# Mutating a nanobody against a hemerythrin-like protein

The target is a hemerythrin-like domain-containing protein from Rhodospirillales: MIAIWDTRFSVGNALADAEHRQVISILNEIDVACRVGAPPEVMGKALESLAQSIDAHFAHDTPPRSDHLAIAASARRLLEAWRSGTPNALERRVLVNLARRWIDHMGRQEAAQPSQRMAG

The starting binder is a nanobody (VHH): QVQLQESGGGLVQPGGSLRLSCAASGFTLGPGLTSWVRQAPGEGREWVSSISGYLGIKYYADSVKGRFTIARDNVKNTLYLLMDSLKSDDTAVYYCARGGQDRDDDSNLYWGQGTQVTVSS

The two are predicted to dock like this:
């Protein structure tokens, strides 16, 4: 597993927690798909869903936050590298790094004011 | 303690049908990608089908599309592969596979022991 949901990641809001879990689940599915030898289209669909889910999670930022945009950009770069056939685009280290950034995001949101945890 | 157990294999004639089961214990199948992979004699492992835990999307190898159906029963914690219109080329040992889900082993890929499917007249 690239990342495992833990109740300690909760930010006290069911919608935000569901969006956080969604991204974790997609990252783990990409890792498993690579390890079972699934064809490239399985990874492609999962990466599209990943990028869309991260974008949707941060869509309500007001104003836009540079750290959130950086995470979203990293997901889109991964999708584009995969589509272009970049060697080692889905190397496990790449997935782990993106997952760590997502976990760090959840931890920062937990530490934020309770009324602002929804922002992502 | 995490365990996958395949069953439902057997000898079947071409055009026949089988239903494979993969019962999970020690963890819940529903939140992750679960897959069927097969290995014919003298060959490497071949991916057959996956079901996404989050997306709900079912994926099939071109060689089985339209003939095989993957399904998951969350109440029984069991993955299924419904195989119709079986061909001799489908002869293989069938394995189910799942990534680890708990904090005890983040990197494990778990496999069952496999169930033999033989398609022969």
């Amino acid at each position: 597993m690239i990342a495992i949901w833990d109740t300690r990641f909760s930010v006290g809001n069911a919608l935000a927690d569901a969006e956080h879990r969604q991204v974790i689940s997609i990252l783990n599915e990409i890792d498993v798909a690579c390890r079972v030898g699934a064809p490239p289209e399985v990874m492609g669909k999962a990466l599209e869903s990943l990028a869309q889910s991260i974008d949707a999670h941060f869509a309500h930022d007001t104003p836009p936050r540079s750290d959130h945009l950086a995470i979203a950009a990293s997901a889109r770069r991964l999708l584009e590298a995969w589509r272009s056939g970049t060697p080692n685009a889905l190397e496990r280290r790449v997935l782990v790094n993106l997952a760590r950034r997502w976990i760090d995001h959840m931890g920062r949101q937990e530490a934020a004011q309770p009324s602002q945890r929804m922002a992502g | 303690q995490v365990q996958l157990q395949e069953s439902g294999g057997g000898l079947v004639q071409p055009g026949g049908s089988l239903r494979l089961s993969c019962a999970a214990s020690g963890f819940t199948l529903g939140p992750g990608l679960t897959s069927w992979v097969r290995q014919a004699p003298g060959e490497g492992r071949e991916w057959v089908s996956s079901i996404s835990g989050y997306l709900g999307i079912k994926y099939y190898a071109d060689s089985v599309k339209g003939r095989f159906t993957i399904a998951r029963d969350n109440v029984k914690n069991t993955l299924y592969l419904l195989m119709d219109s079986l061909k001799s080329d489908d002869t293989a040992v069938y394995y189910c596979a799942r990534g680890g889900q708990d904090r005890d082993d983040d990197s494990n890929l778990y496999w069952g022991q496999g169930t033999q499917v033989t398609v022969s007249s």

The site is mostly helical, with a nonpolar patch (V32, A33, V36, V42) bordered by charged E29, R35 and K45. Of the nanobody's three binding loops, CDR1 lies against the patch, CDR2 hydrogen-bonds to E29, and CDR3 reaches R35 and V36.

All structures and outcomes here come from computational predictions of the interface, not from measurements. Each design is compared with its parent, the best design so far. Numbering is sequential along each chain and follows no antibody scheme.

## 1. L33F + D106G

Binder L33 in CDR1 rests on target E29, V32 and A33, while D106 in CDR3 only grazes target R92. Together, the mutations are predicted to be helpful, and this design becomes the parent.

F33 keeps leucine's contacts and extends to target V42, and G106 forms a backbone-to-backbone hydrogen bond with target M1. Either the larger ring or glycine's flexibility could be responsible.

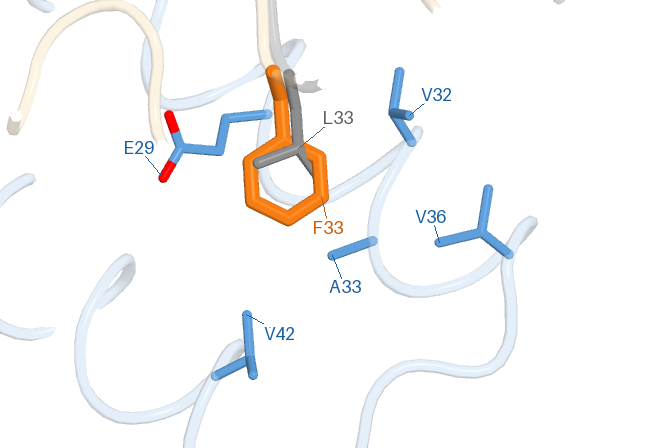
L33F, with the old side chain in gray, the new one in orange, and target E29, V32, A33, V36 and V42 in blue. Here and below, any dashes link polar atoms that lie close in one sampled model; the discussion ignores those that don't recur across predictions.

## 2. K58L

Binder K58 sits in CDR2 without any lasting target contact. Leucine here is expected to enhance affinity and is carried forward.

L58 has no steady contact either, although binder L55 now leans on target E29. The effect may be indirect, through the shape of the loop.

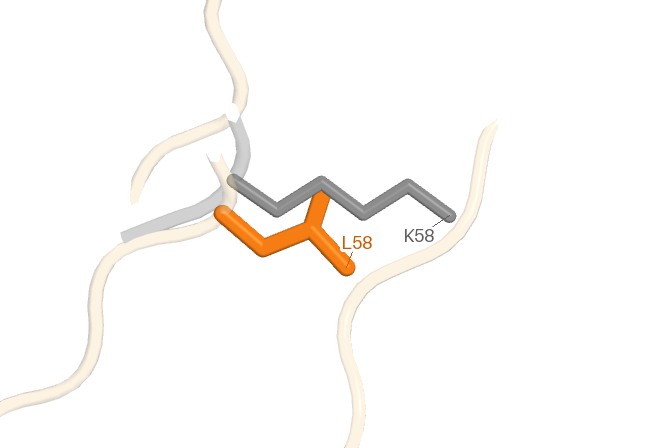
K58L, with no target residue near enough to draw.

## 3. Y59F + S107R

In the binder, Y59 of CDR2 lies against target V42 and K45, and S107 of CDR3 has a backbone hydrogen bond to target R35. The pair is predicted to be very harmful, so the parent stays.

F59 retains tyrosine's partners, but R107 loses the bond and merely brushes target M1 and R35. Binder S35 and L55 also lose some packing. Repulsion between the arginines is plausible, though the missing tyrosine hydroxyl could matter too.

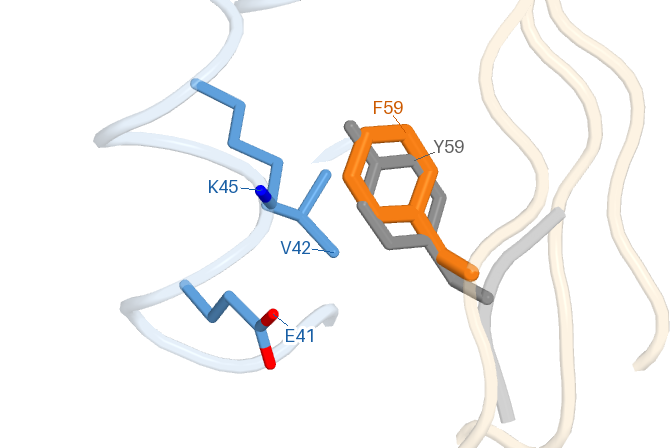
Y59F beside target E41, V42 and K45.

## 4. L29G + F33I + Y54A

Binder L29 in CDR1 has no stable contact, F33 covers target E29, V32, A33 and V42, and Y54 in CDR2 rests on target S25. These mutations are expected to enhance affinity, and all three pass into the new parent.

A54 fits against target S25, I26 and E29, with backbone hydrogen bonds to Q22 and E29. Binder I33 and G53 also gain backbone bonds to target E29, while G29 stays uninvolved. Smaller side chains may let the backbone settle closer to the helix.

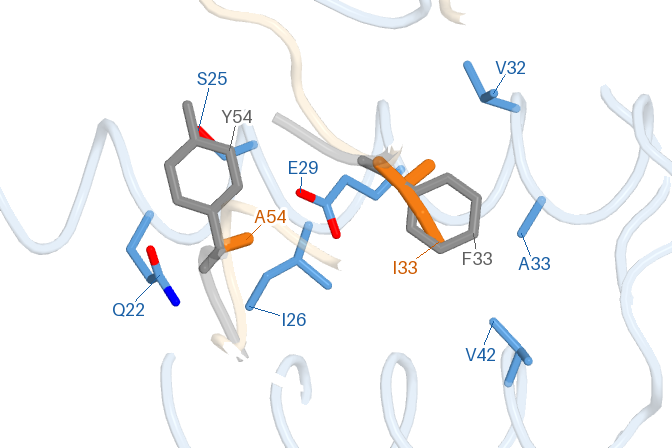
F33I + Y54A among target Q22, S25, I26, E29, V32, A33 and V42.

## 5. I33F

Binder I33 touches target E29 and V32 and has a backbone hydrogen bond to E29. Restoring phenylalanine is predicted to be harmless but brings no gain, so I33 remains.

The ring gives up that bond and adds packing on target A33 and V42, apparently an even trade. This suggests that design 4 owes its advantage to Y54A, L29G or both.

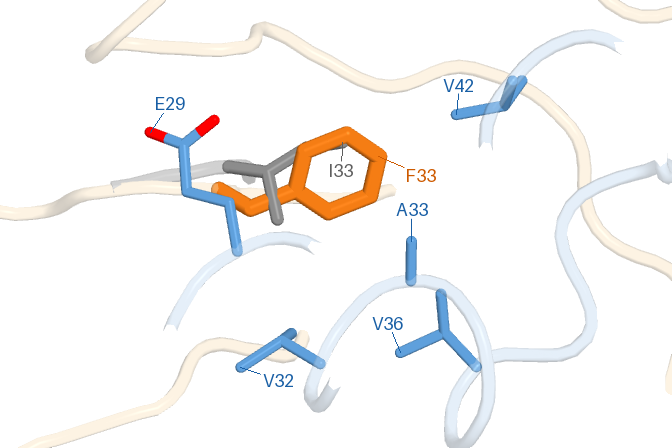
I33F against target E29, V32, A33, V36 and V42.

## 6. G53N + A54K

Binder G53 and A54 both make backbone hydrogen bonds to target E29, and A54 also meets Q22, S25 and I26. Replacing both is expected to reduce affinity sharply, and neither mutation is kept.

No reliable pose emerges, so new contacts cannot be read. Crowding at this close-fitting turn is one possibility.

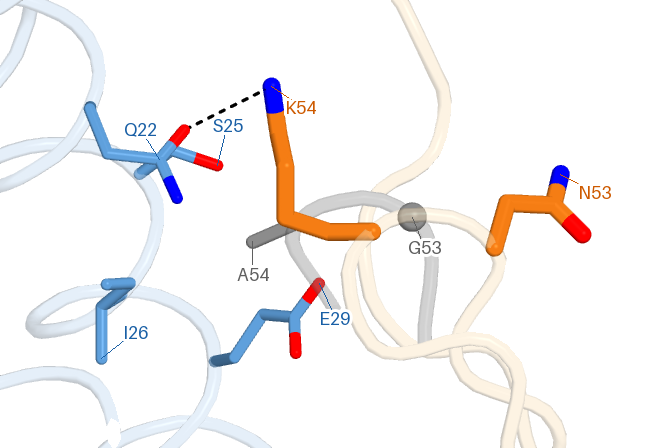
G53N + A54K with target Q22, S25, I26 and E29.

## 7. A54K

Lysine now comes alone, replacing the alanine that nestles against target Q22, S25, I26 and E29. It is predicted to be strongly harmful, and the parent stands.

K54 only skims target Q22 and E29, and binder I33 and S52 lose their hydrogen bonds to E29. A nearby opposite charge is evidently not enough: the long, charged side chain probably unseats the loop. This could also account for design 6.

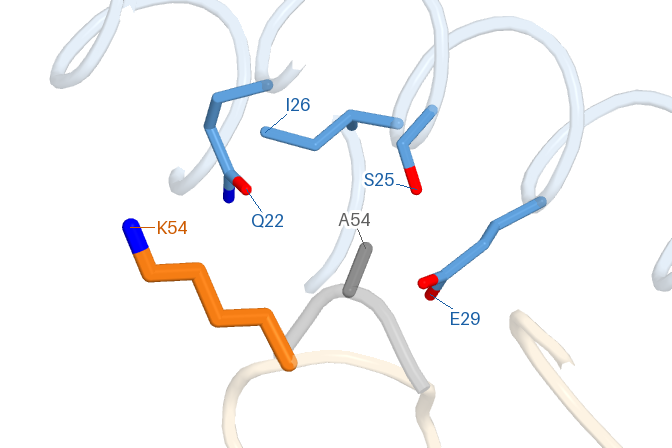
A54K facing target Q22, S25, I26 and E29.

## 8. G32R + I57E + L109Q

Binder G32 in CDR1 and I57 in CDR2 lightly touch target E29 and K45, respectively, while L109 in CDR3 lies on target R35 and V36. A large loss of affinity is expected, and the design is dropped.

The complex cannot be modelled with confidence. Glutamine may be a poor cover for nonpolar V36, but its effect cannot be separated from those of the new charges.

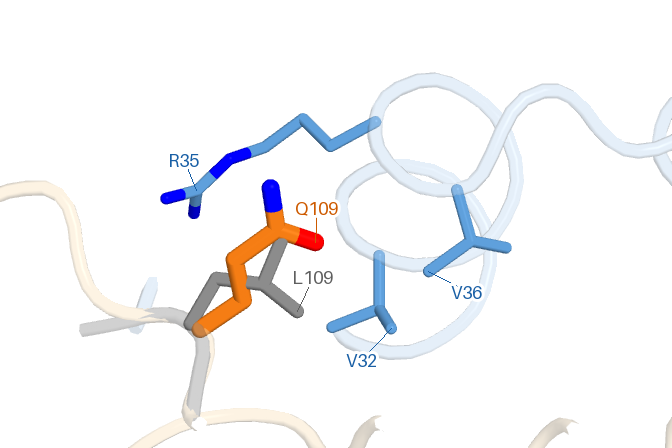
L109Q laid onto the parent's pose, with target V32, R35 and V36.

## 9. I33Y + I57Q + G100I

Binder I33 engages target E29 and V32, whereas I57 just reaches target K45 and G100 in CDR3 just reaches target M1. This combination is predicted to be very harmful and is set aside.

Y33 lies on target E29, V32 and A33 without the backbone bond, Q57 and I100 find no steady partner, and binder Y59 leaves target K45. Design 5 tolerates similar losses, so the contacts do not explain the drop.

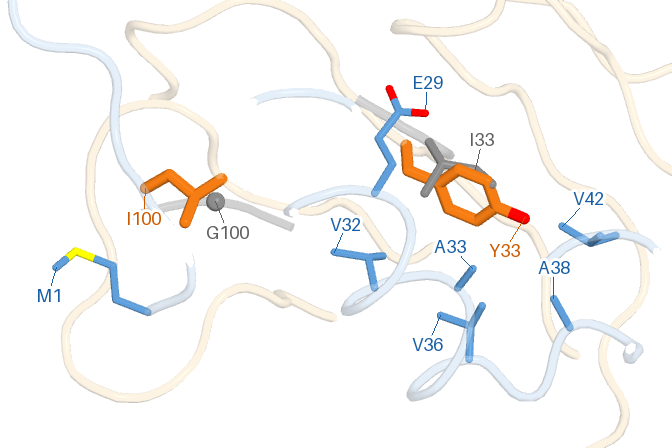
I33Y + G100I with target M1, E29, V32, A33, V36, A38 and V42.

## 10. I33F + N108D

Binder I33 sits on target E29 and V32, and N108 in CDR3 hydrogen-bonds to target R35. Affinity is expected to stay about the same, leaving the parent in place.

F33 packs as in design 5. D108 forms salt bridges with target R35 and R92 and bonds to the backbone of M1, but it also approaches target D31. That repulsion, plus the cost of stripping water from a charge, may cancel the benefit.

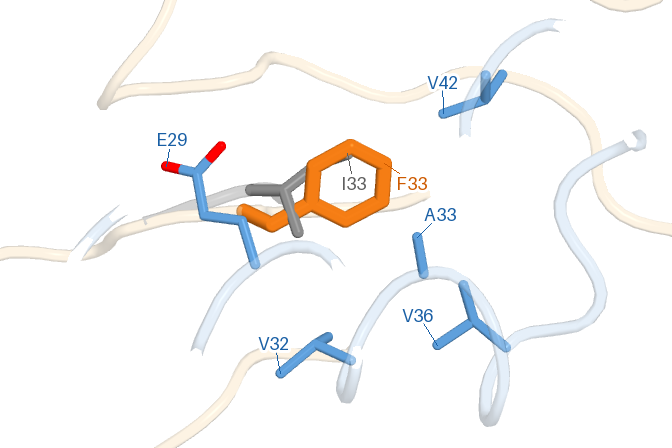
I33F next to target E29, V32, A33, V36 and V42.

## 11. Y59M + G100W + N108H

In the parent, Y59 covers target V42 and K45, G100 grazes target M1, and N108 bonds to target R35. The mutations are expected to reduce affinity greatly and are discarded.

M59 keeps those partners and adds target E41, but H108 loses the hydrogen bond and W100 finds no lasting contact. Binder G53 and A54 lose backbone bonds to target E29 and Q22, respectively. New contacts by binder W47 and L55 seem unable to compensate.

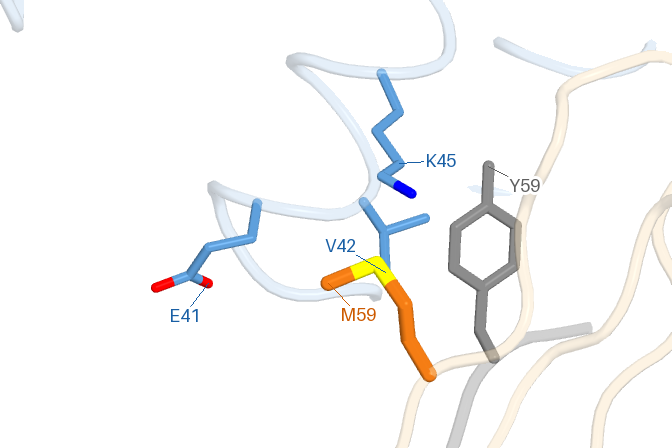
Y59M alongside target E41, V42 and K45.

## 12. G100L

Binder G100 makes only glancing contact with target M1. Leucine is predicted to be harmless, with no advantage, and is not adopted.

L100 likewise just brushes M1, while framework W47 gains packing on target V42. The position can apparently accept some bulk, so losing glycine is unlikely by itself to explain designs 9 and 11.

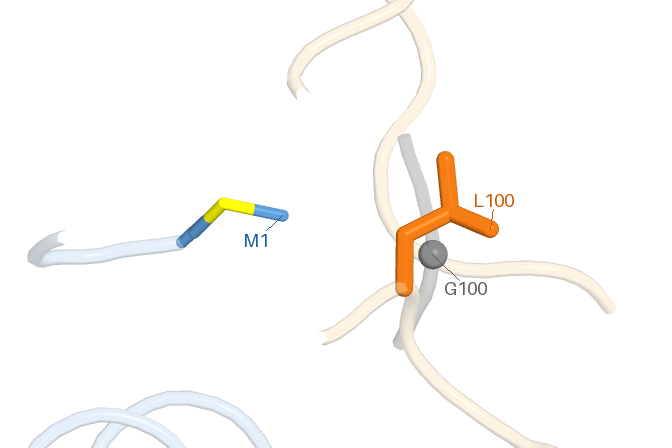
G100L near target M1.

## 13. L55Y + G100W + L109W

Binder L55 in CDR2 fits against target K45, A46 and S49, G100 skims target M1, and L109 rests on target R35 and V36. The three aromatic replacements are predicted to be highly harmful, and the parent is retained.

There is no dependable pose to inspect. The rings may be too large for the spaces available, but no single one can be blamed.

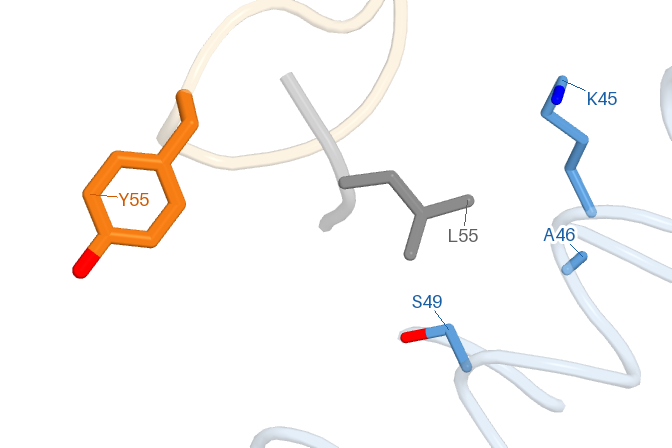
L55Y laid onto the parent's pose, with target K45, A46 and S49.

## 14. S35M + G100I

Binder S35 in CDR1 and G100 have only marginal contact, with target V36 and M1 respectively. Expected affinity falls steeply, so both mutations are left behind.

The nanobody shifts, leaving M35 without a steady partner and I100 grazing target V32. Binder L55 and I57 find new contacts, but I33 loses its hold on target E29 and V32. Added bulk may push CDR1 off the helix.

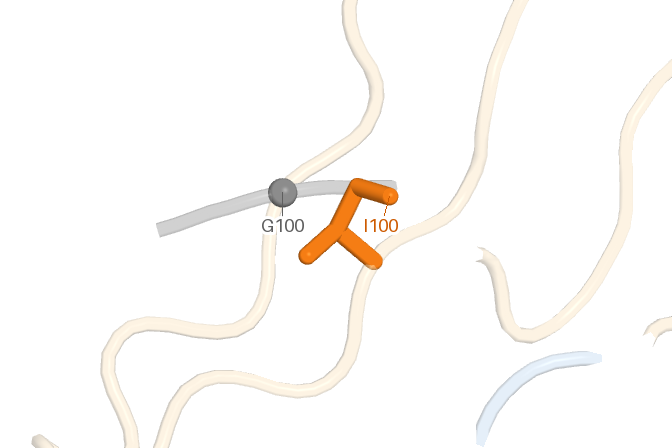
G100I with the parent laid onto the new pose and no target residue near enough to draw.

## 15. G32K + Y59E + N108F

Binder G32 brushes target E29, Y59 lies across target V42 and K45, and N108 bonds to target R35. Changing all three is predicted to be severely harmful, and the parent is unchanged.

The pose is too uncertain to interpret. Losing tyrosine's broad surface and asparagine's hydrogen bond may outweigh any charge pairing.

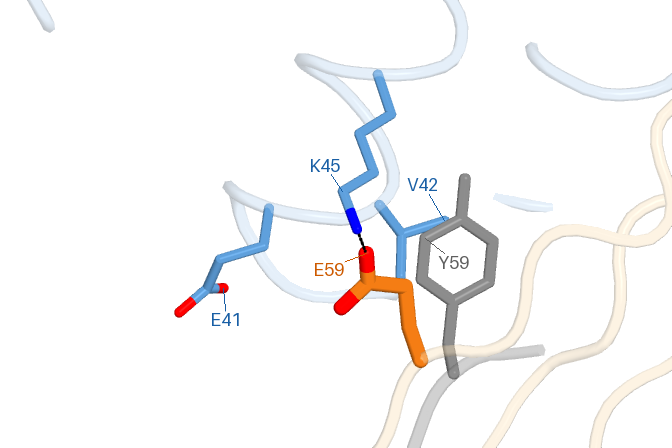
Y59E with target E41, V42 and K45.

## What this target wants

The best overall is design 4: QVQLQESGGGLVQPGGSLRLSCAASGFTGGPGITSWVRQAPGEGREWVSSISGALGILYYADSVKGRFTIARDNVKNTLYLLMDSLKSDDTAVYYCARGGQDRDDGSNLYWGQGTQVTVSS

It differs from the start by L29G + L33I + Y54A + K58L + D106G and is expected to bind much more strongly, with a confidently predicted interface.

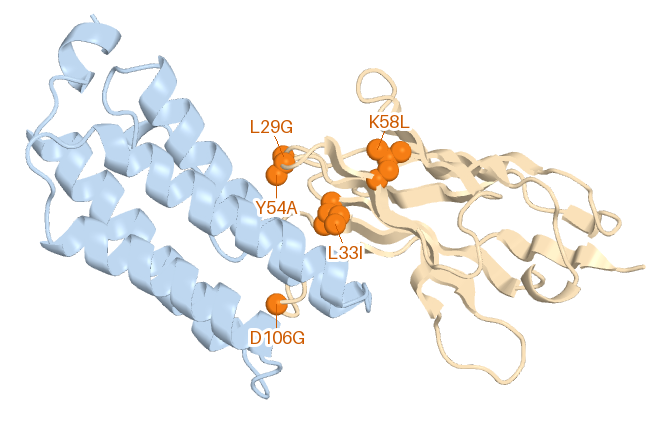
The final complex, with the target in pale blue, the binder in pale orange, and side chains that differ from the start as orange spheres.

The predictions favor a binder that surrounds target E29 with hydrogen bonds, from S52 and through backbone bonds at I33, G53 and A54. Small residues suit binder positions 53 and 54, while position 33 accepts isoleucine or phenylalanine.

Around this center they favor nonpolar and aromatic packing: binder L55 on target K45, A46 and S49, Y59 on V42 and K45, W47 on the G37–P39 loop, and L109 and W111 on V36. At the polar edge, binder D102 bonds to the backbone of target M1, and either asparagine or aspartate at 108 can partner target R35. Away from direct contact, leucine is preferred to lysine at binder position 58.

The clearest thing to avoid is lysine at binder position 54. The predictions also disfavor combinations that add bulk at several interface positions, and they give no net reward here for placing a charge near an opposite one on the target.